Designing a minibinder for a Planktothrix DUF3102 protein

The target is a DUF3102 domain-containing protein from Planktothrix sp., and the sequence used may cover just one domain.

Target sequence: AMLDNVAVAELTTASRKATSLANPFAVEGLDKDTFYGSLPPKKAGQLKDLELDTVQSVANDIKLKIKIGRNLIQAKKLLKHGEFVNWLKICFAWSEDTANNQMQLARAFENNPNIAKFKPT

Starting binder, 65 residues with three helices: MDDPLDAFFDALESTDSPELRERYIRVAARMLRESDPERMVAGLFELIALYRRVAEREERRRRAQ

Predicted starting complex, target first:
């Protein structure tokens, strides 16, 4: 059978979300509206629903990373340095580097003065 | 719900600006695959800049009402 390995590769490339509006290397002709418009309406609708679900999951992942870092910052305040490293190993099997990355992200969020301007509703 | 983190992502997700929402999605999707902590923080700063634009847009909307 003549399989479309090239077509599969093109579909994989085409399925990447393009930052194409500002990116000089964006795949030409593969903006979101053009892509969905090239599909049967039912399939396009199903894919749009999956896109929304995926966006929510991406957002949740970033939020949870920040919450983990926030927790790690608090745990570090409660523990001496050597105790913190042991606690990470015992509870999560994490390296100190892994924890530092999470804490760095959380500090960048929590310490930014612009965050205080928008009140929750 | 008083957690600024929850409010931050709620605002980005609920903006009525398609441009700002699409930029948010693009940055967030890039951050998902990022392994360099400095680039991850840079992505967060991009999200914070978008949040400021969303907040400014929301303030203008409230004043118009």
């Amino acid at each position: 059978a003549m399989l479309d390995n090239v077509a599969v590769a093109e579909l994989t490339t085409a399925s990447r979300k393009a930052t194409s509006l500002a990116n000089p290397f964006a795949v030409e002709g593969l903006d979101k509206d053009t892509f969905y418009g090239s599909l049967p309406p039912k399939k396009a609708g199903q894919l749009k629903d999956l896109e929304l679900d995926t966006v929510q999951s991406v957002a949740n992942d970033i939020k949870l990373k920040i919450k983990i870092g926030r927790n790690l910052i608090q745990a570090k305040k409660l523990l001496k340095h050597g105790e913190f490293v042991n606690w990470l190993k015992i509870c999560f099997a994490w390296s100190e580097d892994t924890a530092n990355n999470q804490m760095q992200l959380a500090r960048a969020f929590e310490n930014n003065p612009n965050i205080a301007k928008f009140k929750p509703t | 719900m008083d957690d600024p983190l929850d409010a931050f992502f709620d605002a980005l997700e609920s903006t009525d600006s398609p441009e700002l929402r699409e930029r948010y999605i693009r940055v967030a999707a890039r951050m998902l695959r990022e392994s360099d902590p400095e680039r991850m923080v840079a992505g967060l700063f991009e999200l914070i800049a978008l949040y400021r634009r969303v907040a400014e847009r929301e303030e203008r909307r409230r004043r118009a009402q």

The target site is mostly helical. It offers nonpolar side chains such as V55, V58, I62, I66, L105, F109 and I115, the positively charged K63, K67 and R70, and a loop containing F118 and P120.

All structures and outcomes here are computed predictions, not measurements. Each round tests one or more swaps against the best design so far, called the reference.

Q: The binder's F45, in helix 3, rests against the target's A108. What does F45E do?

A: It is predicted to strengthen binding, and the variant becomes the reference. E45 only grazes target N112, while binder L44 gains contact with target I66. Removing the bulky ring may let the helix settle more closely into the site.

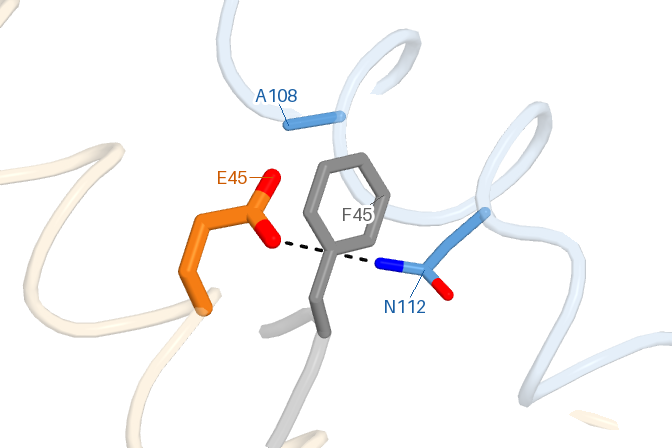
F45E beside target A108 and N112, with the old side chain gray, the new one orange and target residues blue. Each close-up shows one of several predicted models, with close polar atoms joined by dashes; the text goes by what most predictions agree on, which may be fewer bonds.

Q: Binder E13, in helix 1, lightly touches target V55, Q56 and A59, while binder L44, in helix 3, sits among target I66, L105, A108 and F109. How does E13L/L44R fare?

A: The predicted loss is large, and the pair is dropped. No reliable bound arrangement emerges, so the new contacts are unknown. Forcing a charged arginine into a nonpolar patch is the likely cause, although this round cannot separate the swaps.

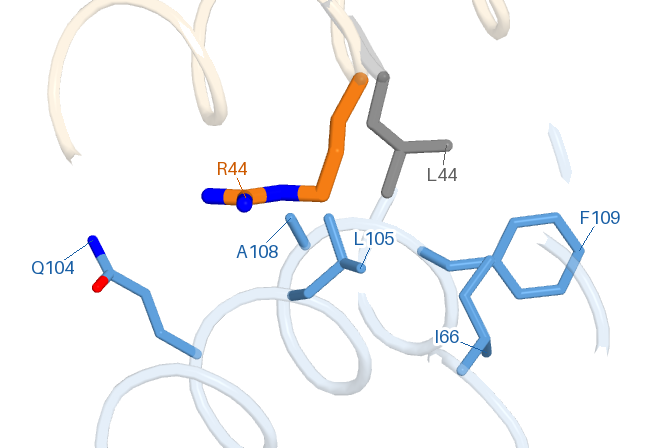
L44R laid onto the earlier design's pose, with target I66, Q104, L105, A108 and F109.

Q: In binder helix 3, Y51 lies against target I115 and F118. What comes of Y51M?

A: This swap is predicted to weaken binding, so tyrosine stays. Methionine keeps F118 but loses I115. Binder P4 picks up F118 too, and binder R52 no longer sits near the like-charged target K117, but these changes apparently cannot make up for the broad aromatic ring.

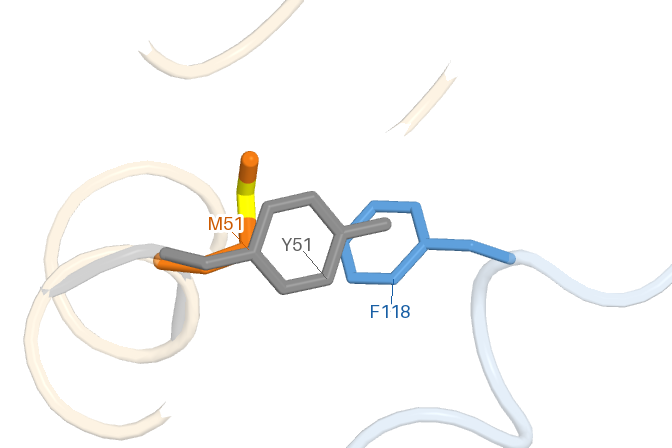
Y51M and target F118, with the old binder laid onto the new pose.

Q: D2, in the binder's opening loop, just brushes target P120. What is the effect of D2I?

A: Predicted binding is about the same, and the reference stands. Isoleucine makes fuller contact with the proline, but a nonpolar contact so near a potentially mobile chain end may be worth little.

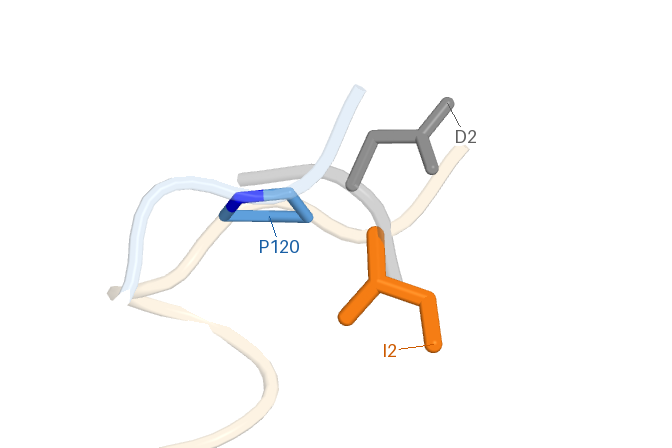
D2I beside target P120.

Q: R26, in binder helix 2, has no consistent contact with the target. What happens with R26W?

A: There is no clear predicted gain or loss, and arginine is retained. Tryptophan reaches target A22, outside the main site. Touching that small side chain probably buries too little of the ring to matter.

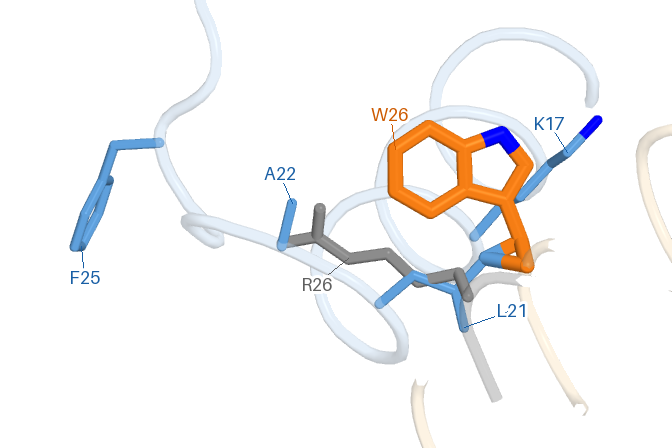
R26W with target K17, L21, A22 and F25.

Q: The binder's E22, also in helix 2, forms a salt bridge with target K32. How does E22D compare?

A: The prediction hardly moves, and the swap is not kept. Aspartate has the same charge but a shorter reach, and it makes no lasting target contact. The bridge seems dispensable, perhaps because water competes for these charges.

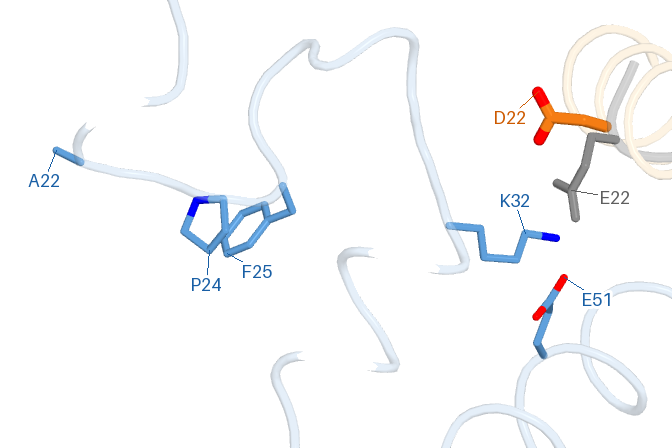
E22D with target A22, P24, F25, K32 and E51.

Q: Binder L32, in helix 2, leans on target V58 and D61, and binder R52, in helix 3, lies near the positive target K117. What follows from L32G/R52G?

A: The result is a predicted gain, and both glycines enter the reference. G32 only skims target V58, and G52 does the same at target F118. Relief of charge repulsion is a plausible reason, as is removing a greasy side chain from beside the acidic D61. Neither swap can be credited alone.

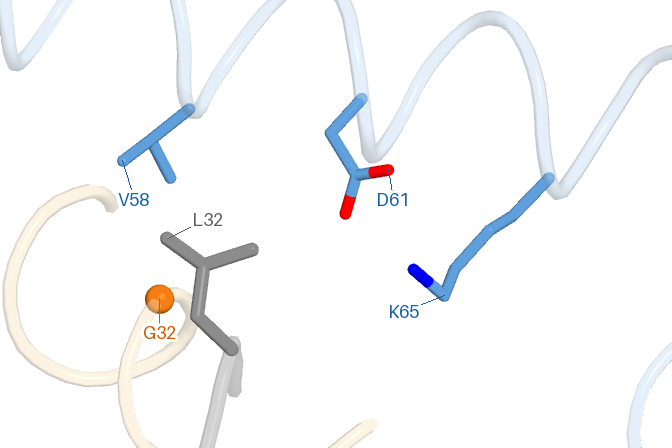
L32G with target V58, D61 and K65.

Q: A7, in binder helix 1, sits against target P120. What does A7I bring?

A: It leaves predicted binding essentially unchanged, so alanine remains. Isoleucine meets the same proline and finds no new partner, suggesting that a small side chain is enough here.

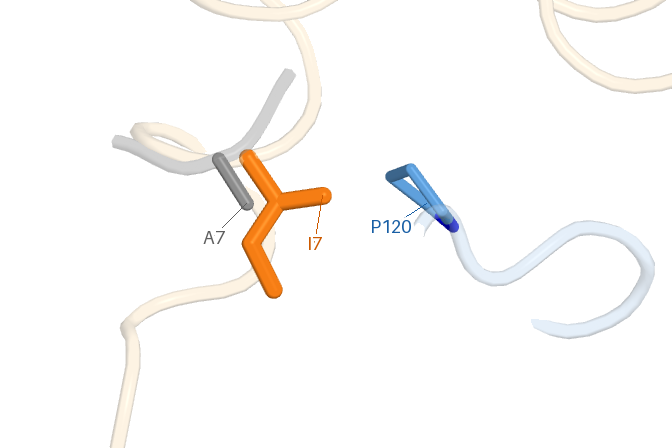
A7I beside target P120.

Q: E13, in binder helix 1, now makes only glancing contact with target Q56. What about E13Q?

A: The variant is predicted to bind about as well as the reference and is set aside. Glutamine forms a hydrogen bond to Q56, but this may simply replace bonds that both side chains would otherwise make with water.

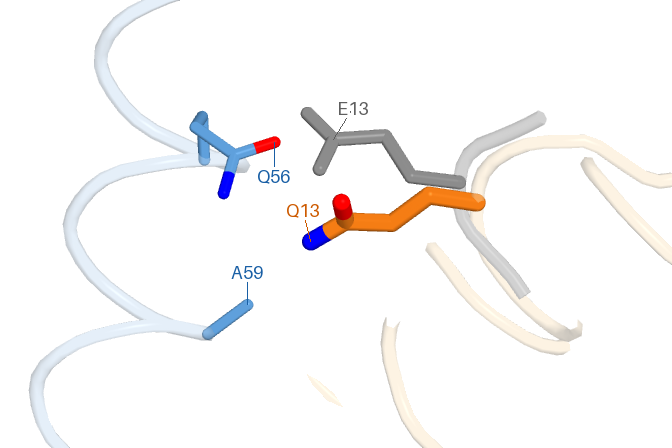
E13Q with target Q56 and A59.

Q: In binder helix 2, A28 is in light contact with target V55 and V58. How does A28L turn out?

A: It brings a large predicted gain and becomes the reference. Leucine nestles against target V55, V58 and A59, probably filling nonpolar space that alanine leaves empty. Elsewhere, binder P4 and F8 gain contact with target P120, and binder A7 with target T121, which suggests that the whole binder seats better.

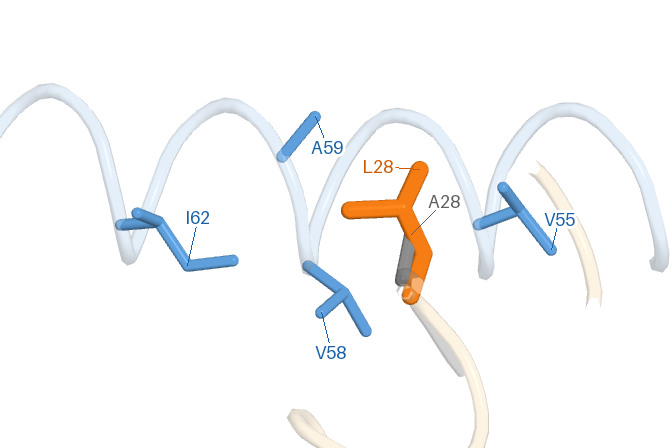
A28L with target V55, V58, A59 and I62.

Q: With binder L28 in helix 2 touching target V55, V58 and A59, what does L28M do?

A: Predicted binding holds level, and leucine stays. Methionine keeps those partners and adds target I62. Binder Y24 also meets V55, while binder D6 loses its salt bridge to target K67. These changes may offset each other, and either side chain appears to fill the space.

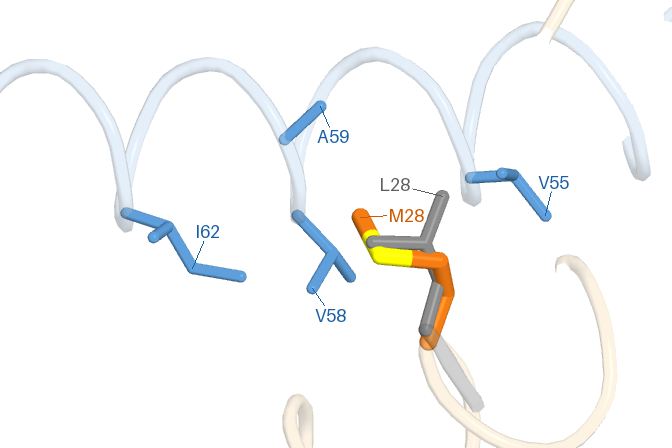
L28M with target V55, V58, A59 and I62.

Q: F9, in binder helix 1, contacts target A59, I62 and K63. What is the outcome of F9L?

A: A predicted loss follows, so phenylalanine is kept. Leucine holds on to K63 alone. Binder P4 and A7 also lose target P120 and T121, respectively, and the bridge from binder D6 to target K67 disappears. The ring's size and shape probably matter beyond its nonpolar character.

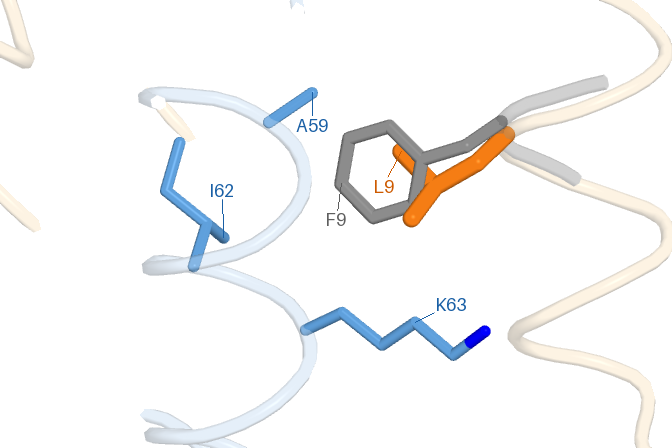
F9L with target A59, I62 and K63.

Q: Its neighbor in binder helix 1, F8, touches target F109, I115 and P120. How does F8Y fare?

A: The added hydroxyl is predicted to weaken binding, and the swap is discarded. Tyrosine retains F109 and I115 but not P120. Binder P4 and Y51 lose P120 as well, and binder A7 loses target T121. A polar tip may fit poorly in this nonpolar space, disturbing the fit against the target loop.

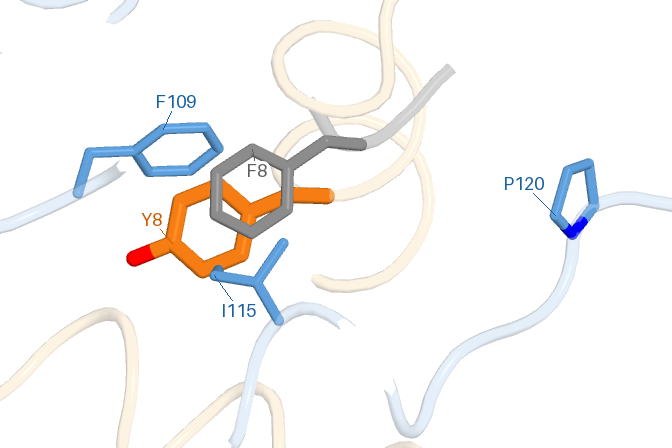
F8Y with target F109, I115 and P120.

Q: Starting again from binder F8 against target F109, I115 and P120, what happens with F8Q?

A: This too gives a predicted loss, leaving F8 in place. Glutamine keeps only F109, and binder P4, A7 and Y51 shed the same loop contacts as with tyrosine. Together, the results suggest that the position suits a wholly nonpolar side chain of phenylalanine's shape.

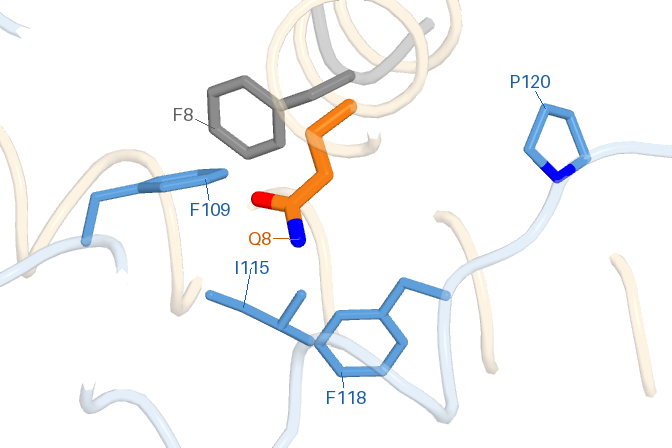
F8Q with target F109, I115, F118 and P120.

Q: D6, in binder helix 1, lies along target K63 and forms salt bridges with it and target K67. What does D6L change?

A: Binding is predicted to weaken, so the reference holds. Leucine still touches K63 but cannot pair with a charge. Binder P4 and F8 also lose target P120, and binder A7 loses target T121. The charge pairing may help position this end of the helix.

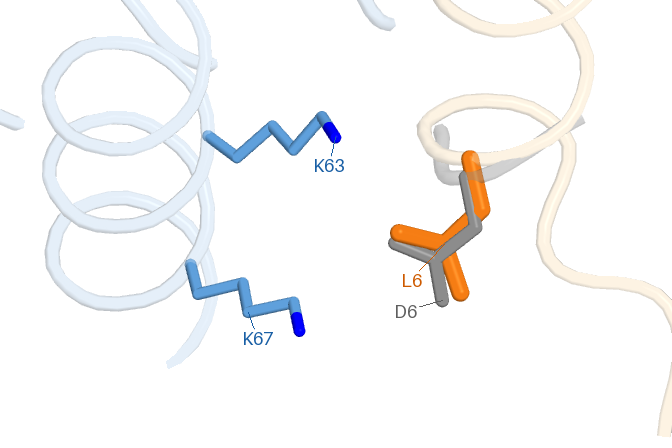
D6L with target K63 and K67.

Q: From the same binder D6, paired with target K63 and K67, where does D6G lead?

A: It leads to another predicted loss, and aspartate remains. Glycine has no persistent target contact, and the same contacts of binder P4, A7 and F8 vanish. Glycine may loosen the helix, but the missing negative charge is the simplest explanation that also covers leucine.

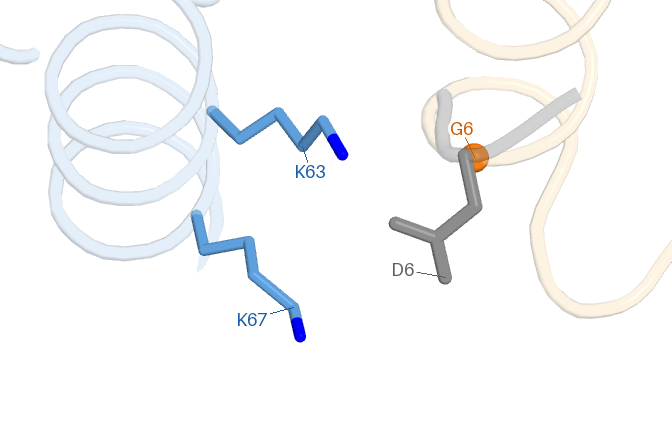
D6G with target K63 and K67.

The best design overall carries A28L/L32G/F45E/R52G. It shows a large predicted gain over the start, and its interface is modelled with confidence.

Final binder: MDDPLDAFFDALESTDSPELRERYIRVLARMGRESDPERMVAGLEELIALYGRVAEREERRRRAQ

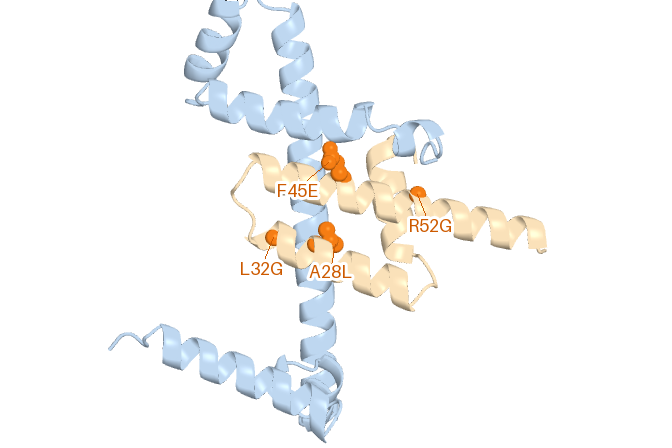
The final complex, with the target pale blue, the binder pale orange and side chains that differ from the start as orange spheres.

For this target, the predictions favor a well-filled nonpolar interface with acidic residues facing the basic patch. In binder helix 1, they favor phenylalanine at 8, against target F109, I115 and P120, and at 9, against target A59, I62 and K63, along with aspartate at 6 for target K63 and K67. Helix 2 does best with leucine or methionine at 28, covering target V55, V58 and A59. In helix 3, tyrosine at 51 is preferred for spanning target I115 and F118, and position 44 probably needs to stay nonpolar, though it is never changed alone. Binder D3, L5, M31, V41 and I48 are among the other modelled contacts, but their preferences are untested.

The predictions also favor glutamate over phenylalanine at binder position 45, and the glycines at 32 and 52 as a pair. Added contacts at 2, 13 and 26 make little computed difference. The choices to avoid are polar groups at 8, replacing the rings at 9 and 51 with smaller side chains, removing the charge at 6, leaving 28 as small as alanine and, probably, burying a charge at 44.